User: The target is the Caudovirales tail fiber assembly protein from Pseudomonas.

Target sequence: MKYFARLEGGYVVERLDVDELPPFHESLRWVECEEDVQVGWYQSDASAPLVAPVISLSERGAAERQWRDIEISRVRWLCERHRDEVDLGLATTLSVEQFRELLIHVQALRDWPQSQVFPASEQRPVAPSWLAGAAQ

Starting minibinder: MRLERLRRKYRRFQRKYYRLEEKLERVVAETGSEESPEARRVDRRLERFSLRNYREIMRLYIEIQRLERREERRARRAAQ

This is the structural model for those sequences.
Amino acid sequence: MKYFARLEGGYVVERLDVDELPPFHESLRWVECEEDVQVGWYQSDASAPLVAPVISLSERGAAERQWRDIEISRVRWLCERHRDEVDLGLATTLSVEQFRELLIHVQALRDWPQSQVFPASEQRPVAPSWLAGAAQ
Amino acid sequence: MRLERLRRKYRRFQRKYYRLEEKLERVVAETGSEESPEARRVDRRLERFSLRNYREIMRLYIEIQRLERREERRARRAAQ
């Protein structure tokens, strides 16, 4: 008796306990696993161990939408400040190019739920590198 | 017998898969490449065959295992 898991996108979608798998094309990704592995378990890459999920795929999607909304809210303040500075004729905190990069990032955040890799947290839109210093 | 009928159905799928795999091996040998258009066409046939028949192959395999284990238990009791 051996233990097998079928993987889709790094997630266990099916389990089979058999002596030998039926012959299938390699696009059906079956791996040998420990007996305790269950549907919904996950590996970050092909060499990583399969681990139990903290939350379901549906709950993970909801959490990623919440993260995205929070992140947009954080950067909205910077957009508002820049626009106020321009309207008041003040020296702006962000350069024109930095403000453009910020707007591009906001659009990437809006599009995050439509991404092919959603809800994989490690594949989130990456903020401009200067953003952490400016957000203070 | 029900078990033997299921085994025949399963072996038919198995033979079809391996015949396509043998064809892929021949095409790769003839073209010198796994990436040739000819090899890719046969590989896609293998993929489609697996995806199309997945549920039936799995159903047959699982049922065959269940029946084989039942026959094993009966044979052990009869030998005691």
């Amino acid at each position: 008796m051996k233990y097998f898991a079928r993987l889709e996108g790094g997630y266990v979608v099916e389990r089979l306990d058999v002596d030998e798998l039926p012959p299938f094309h390699e696009s059906l990704r079956w791996v040998e696993c420990e007996e305790d592995v269950q549907v919904g378990w996950y590996q970050s890459d092909a060499s990583a161990p399969l681990v139990a999920p903290v939350i379901s795929l549906s709950e993970r999607g909801a959490a990623e939408r919440q993260w995205r909304d929070i992140e947009i809210s954080r950067v909205r303040w910077l957009c508002e400040r820049h626009r106020d500075e321009v309207d008041l004729g003040l020296a702006t905190t962000l350069s024109v190019e930095q403000f453009r990069e910020l707007l591009i990032h906001v659009q990437a955040l809006r599009d995050w739920p439509q991404s092919q890799v959603f809800p994989a947290s490690e594949q989130r839109p990456v903020a401009p590198s200067w953003l952490a210093g400016a957000a203070q | 017998m029900r078990l033997e009928r299921l085994r025949r159905k399963y072996r038919r799928f198995q033979r079809k898969y391996y015949r396509l795999e043998e064809k892929l091996e021949r095409v790769v040998a003839e073209t010198g490449s796994e990436e040739s258009p000819e090899a890719r066409r046969v590989d896609r046939r293998l993929e489609r065959f697996s995806l199309r028949n997945y549920r039936e192959i799995m159903r047959l395999y699982i049922e065959i295992q269940r029946l084989e284990r039942r026959e094993e238990r009966r044979a052990r009791r009869a030998a005691q």

Model: Every structure and binding outcome here is computed, and none is measured.

User: Is binding to the target worse or better with E47F+S50L?

Model: Far worse, by prediction. Binder Glu47 rests against target His25 and Ser27, while Ser50 touches target Phe24 and hydrogen-bonds to the His25 backbone. The variant cannot be placed reliably. Leucine cannot make serine's bond, but either edit could be responsible.

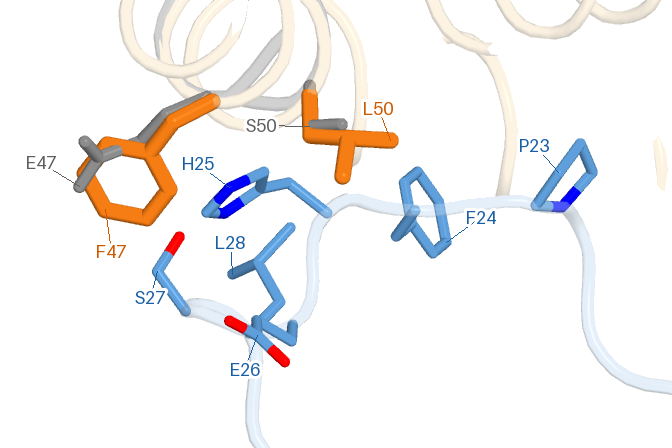
E47F+S50L overlaid on the parent's pose near target Phe24, His25 and Ser27, with old side chains gray, new ones orange and target residues blue. In every panel, a dashed line is a polar contact in that particular model; the discussion ignores those that don't recur across predictions.

User: Tell me whether Y54H affects binding.

Model: It seems to: predicted binding weakens sharply. Binder Tyr54 hydrogen-bonds to target Arg6 and Glu14 and lies against Phe24 and Leu28. With histidine, no dependable pose emerges, so this parent may need tyrosine's reach.

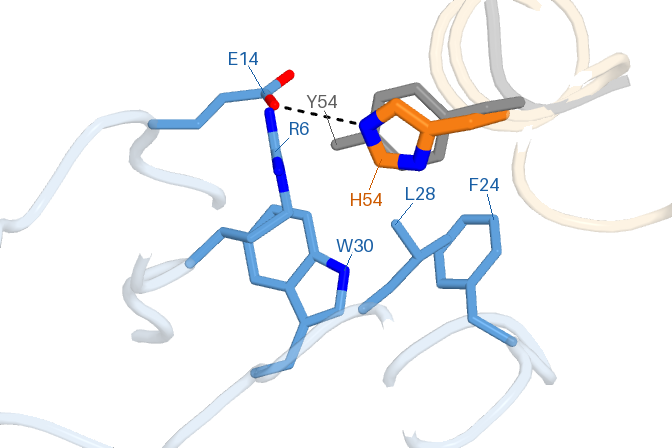
Y54H near target Arg6, Glu14, Phe24 and Leu28.

User: Estimate whether F49Y improves, impairs or maintains binding.

Model: It likely impairs it. Binder Phe49 has no lasting contact with the target, yet adding a hydroxyl leaves the pose uncertain. The contacts don't explain this.

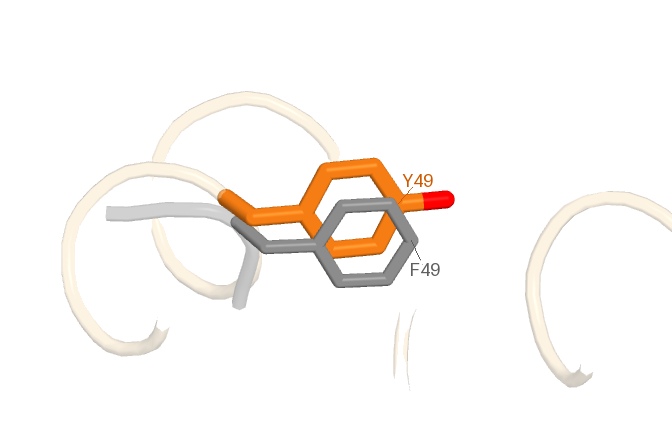
F49Y, with no target residue close enough to draw.

User: True or false: Q14H+E47S would outperform the parent.

Model: False, it is predicted to fall far short. Binder Gln14 touches target Pro23, and Glu47 meets target His25 and Ser27. The variant has no trustworthy pose. Serine may be too short to replace glutamate, though the edits aren't separated.

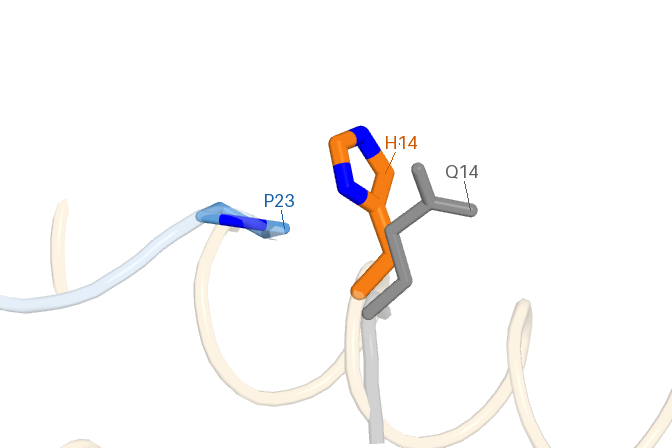
Q14H overlaid on the parent's pose beside target Pro23.

User: Does M58I make the binder bind better?

Model: Yes, predicted binding goes up. Binder Met58 contacts target Phe24 and Trp30, and Ile58 keeps both while adding Leu16. Its branched side chain probably fits this hydrophobic patch more snugly. Elsewhere, binder Leu46 reaches target His25 and binder Gln65 bonds to the target's Asp19 backbone, although binder Tyr54 loses target Glu14. M58I is carried forward.

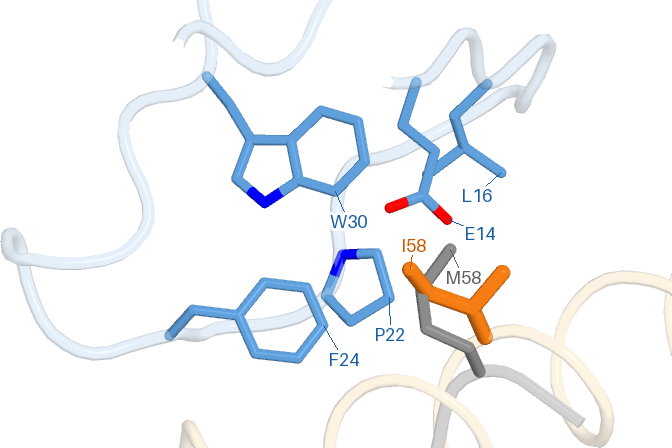
M58I among target Leu16, Phe24 and Trp30.

User: Compare Y54H with this new parent: which binds more tightly?

Model: The parent, by a wide predicted margin. Binder His54 stays against target Phe24 and Leu28 and hydrogen-bonds to Glu14, but gives up tyrosine's bond and packing with Arg6. That loss may be the cost.

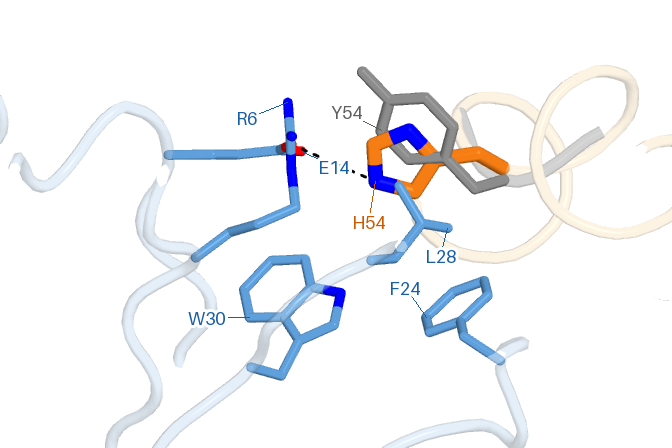
Y54H near target Arg6, Glu14, Phe24 and Leu28.

User: Is binding worse or better with D43L+Q65I?

Model: Much worse in the model, with no convincing pose. Binder Asp43 hydrogen-bonds to target His25, and Gln65 to the backbone of target Asp17 and Asp19. Neither hydrophobic replacement can form such bonds, and which loss matters more is unclear.

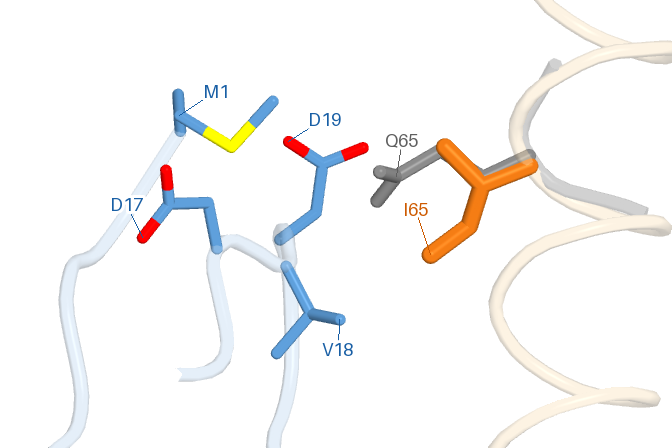
Q65I overlaid on the parent's pose near target Asp17, Val18 and Asp19.

User: Tell me whether Y17F affects binding.

Model: It doesn't appear to in the prediction. Binder Phe17 sits against target Pro23 and Phe24 as tyrosine does, without the hydrogen bond to the Phe24 backbone. The ring seems to matter more than the hydroxyl. The parent stays.

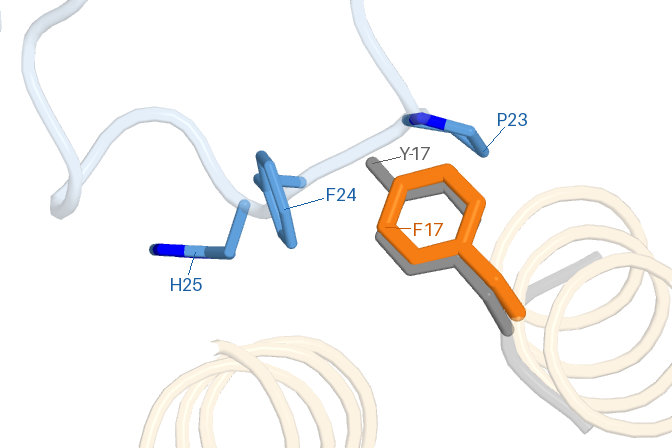
Y17F beside target Pro23 and Phe24.

User: Estimate what Y61E does to binding.

Model: It likely impairs it severely. Binder Tyr61 lies across target Val18, Glu20 and Pro22 and bonds to the Glu20 backbone. Glutamate yields no reliable pose, plausibly because its negative charge suits neither the nonpolar residues nor the acidic ones nearby.

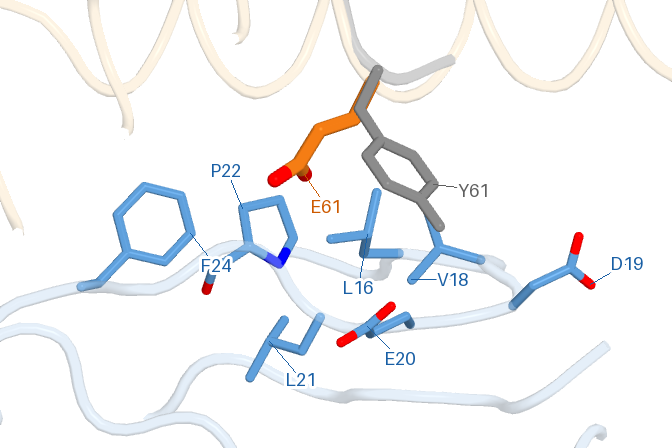
Y61E overlaid on the parent's pose near target Val18, Glu20 and Pro22.

User: True or false: Q14M+D43E would outperform the parent.

Model: False, it is expected to do far worse. Binder Met14 settles against target Pro23, which glutamine only grazes. Binder Glu43 keeps the bond to target His25 but sits near target Glu26, and binder Tyr10 loses target Pro22. Charge repulsion may contribute, but neither edit is isolated.

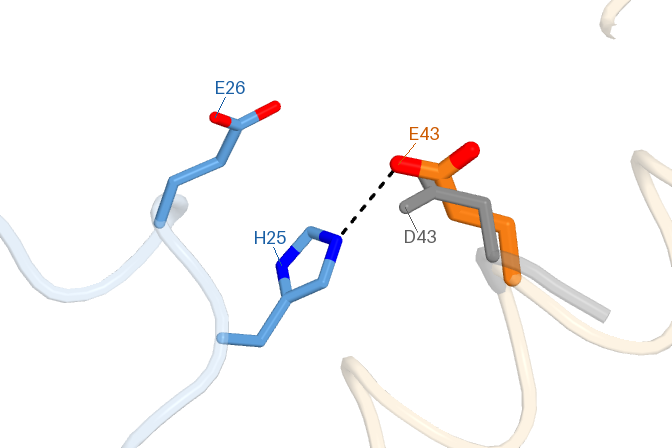
D43E beside target His25 and Glu26.

User: Does Y17F+Y61V make it bind better?

Model: Yes, modelled binding rises. Binder Phe17 keeps its ring contacts, while Val61 retains only target Pro22, dropping Val18 and Glu20. Binder Phe13 now meets target Pro23 and Phe24, and binder Tyr54 regains target Glu14, though binder Ile58 loses target Trp30. Since Y17F alone is neutral, the gain points to valine, at least alongside Phe17. Its small size may let the helices settle differently. Both edits join the parent.

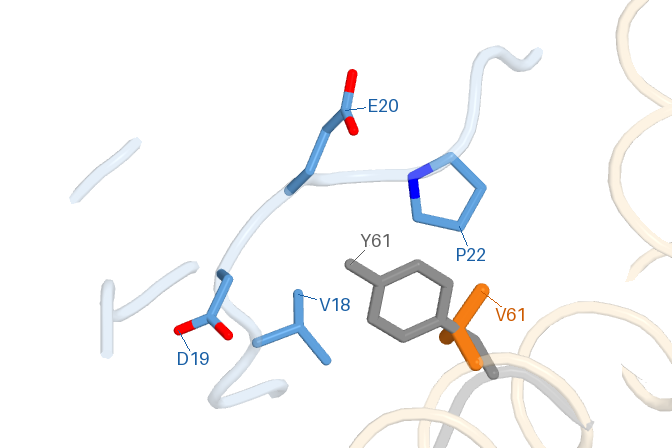
Y61V near target Val18, Glu20 and Pro22.

User: Which binds more tightly, S50Y+L51W or the parent?

Model: The parent is predicted to, by far. Binder Ser50 nestles against target Phe24 and His25, and Leu51 against target Leu28. Two large rings leave no credible pose, perhaps through crowding at either position.

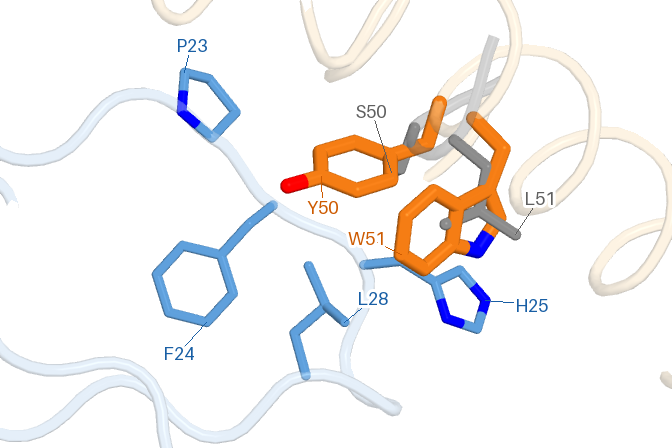
S50Y+L51W near target Phe24, His25 and Leu28.

User: Is binding worse or better with F13K+E47Q?

Model: Neither; the prediction is about unchanged. Binder Lys13 gives up phenylalanine's contacts with target Pro23 and Phe24. Binder Gln47 still touches target His25 and hydrogen-bonds to Ser27, suggesting that a negative charge is unnecessary there. New contacts, binder Phe17 with target His25 and binder Val61 with target Val18, may compensate. Neither edit is kept.

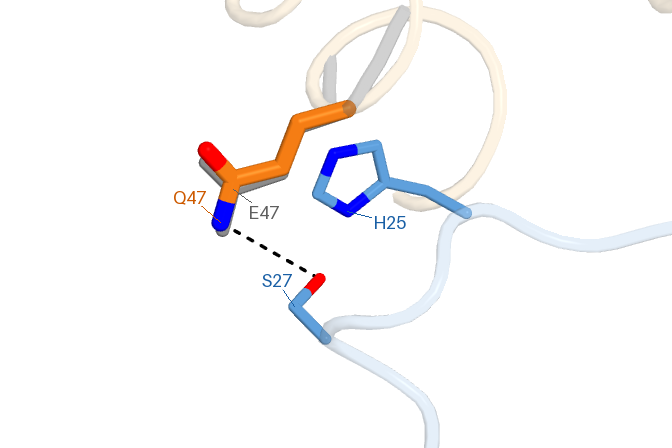
E47Q beside target His25 and Ser27.

User: Tell me whether Y54H affects binding in the current parent.

Model: It seems to: predicted binding improves. Binder Tyr54 bonds to target Arg6 and Glu14. His54 instead hydrogen-bonds to Trp30, while touching Arg6, Phe24 and Leu28. Binder Ile58 recovers target Trp30, and two like-charge pairings disappear: binder Asp43 with target Glu26, and binder Glu68 with target Asp19.

The same edit does badly in earlier parents, so Phe17 and Val61 probably allow a fit that suits the smaller ring. Y54H is carried forward.

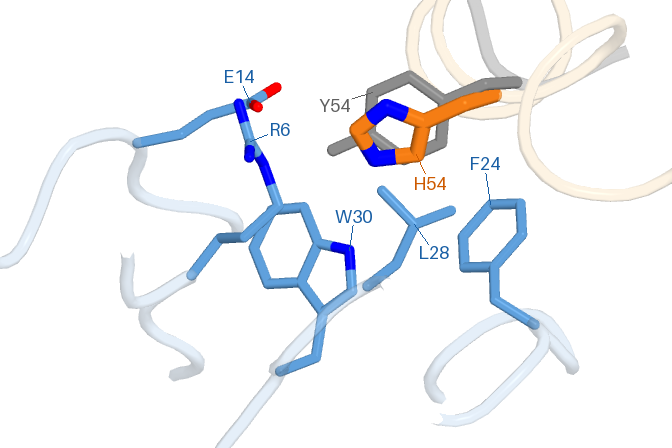
Y54H among target Arg6, Phe24, Leu28 and Trp30.

User: Estimate the effect of I58N.

Model: It likely impairs binding greatly. Binder Asn58 keeps target Leu16 and bonds to Glu14, but abandons Phe24 and Trp30. Binder His54 also loses target Arg6 and its Trp30 bond. One new hydrogen bond apparently cannot replace this hydrophobic packing.

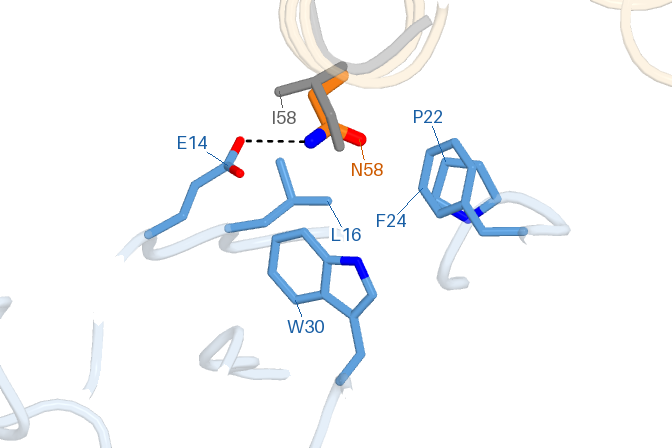
I58N near target Glu14, Leu16, Phe24 and Trp30.

User: True or false: F17Y+S50F would outperform the parent.

Model: False, it is predicted to be much weaker, with no settled pose. Binder Phe17 lies against target Pro23 and Phe24, and Ser50 bonds to the target's His25 backbone. The two rings at 17 are equivalent in an earlier parent, so bulk at 50 is the likelier cause, though it is never tested alone.

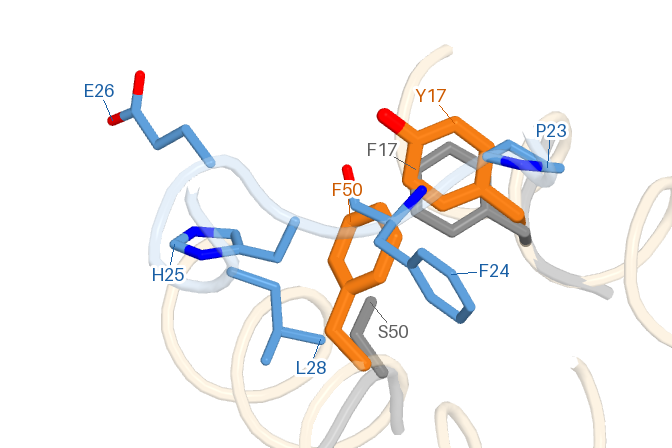
F17Y+S50F overlaid on the parent's pose near target Pro23, Phe24 and His25.

User: Does M1S+F13Y make it bind better?

Model: No, computed binding stays about the same. Binder position 1 has no persistent target contact with either residue. Binder Tyr13 keeps target Pro23 and bonds to its backbone but loses Phe24, seemingly an even trade. The parent stays.

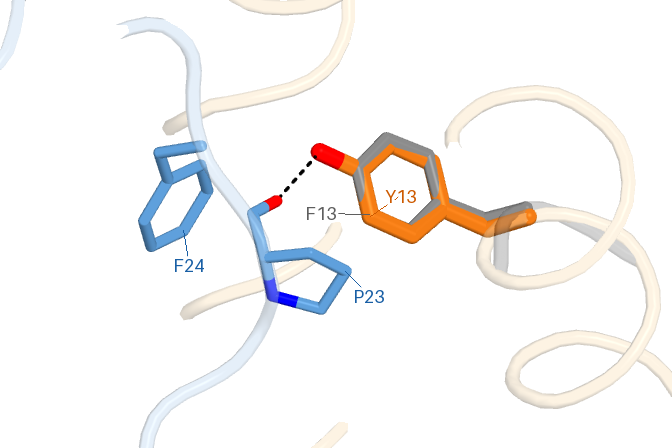
F13Y beside target Pro23 and Phe24.

User: Compare L46D with the parent: which binds more tightly?

Model: The parent does, in the prediction. Binder Asp46 touches target His25 as leucine does, but binder Phe13 and Gln14 lose target Pro23, and Phe13 also loses Phe24. The charge may shift how the binder sits against this loop.

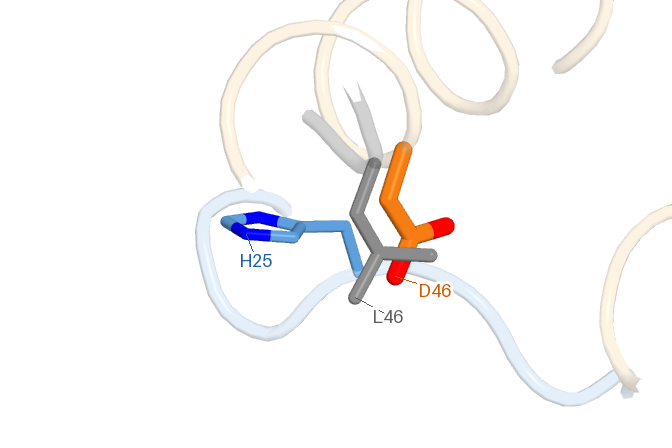
L46D beside target His25.

User: Which design is best overall, and what does this target want?

Model: The best carries Y17F+Y54H+M58I+Y61V. It is predicted to bind far better than the start, with a confidently modelled interface.

Final sequence: MRLERLRRKYRRFQRKFYRLEEKLERVVAETGSEESPEARRVDRRLERFSLRNHREIIRLVIEIQRLERREERRARRAAQ

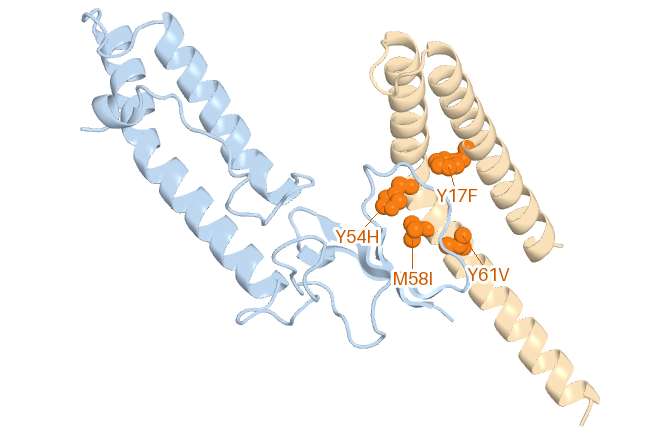
The final complex, with the target pale blue, the binder pale orange and side chains that differ from the start as orange spheres.

The predictions favor a binder that surrounds the target's loop from Pro22 to His25 and covers the neighboring Leu16, Leu28 and Trp30. On the binder, they favor an aromatic ring at 17 against target Pro23 and Phe24, isoleucine at 58 in the hydrophobic patch, and a small nonpolar residue at 61 against target Pro22. Histidine at 54 is favored only once Phe17 and Val61 are present; in the earlier parents, tyrosine does better.

Leucine suits binder position 46, and position 13 appears tolerant. Paired edits suggest, less firmly, keeping binder Ser50 small and able to bond to the target's His25 backbone, and keeping hydrogen-bonding side chains at the edges: Asp43, glutamate or glutamine at 47, and Gln65. The predictions disfavor bulk at 50, asparagine at 58, tyrosine at 49, and negative charge at 46 or 61.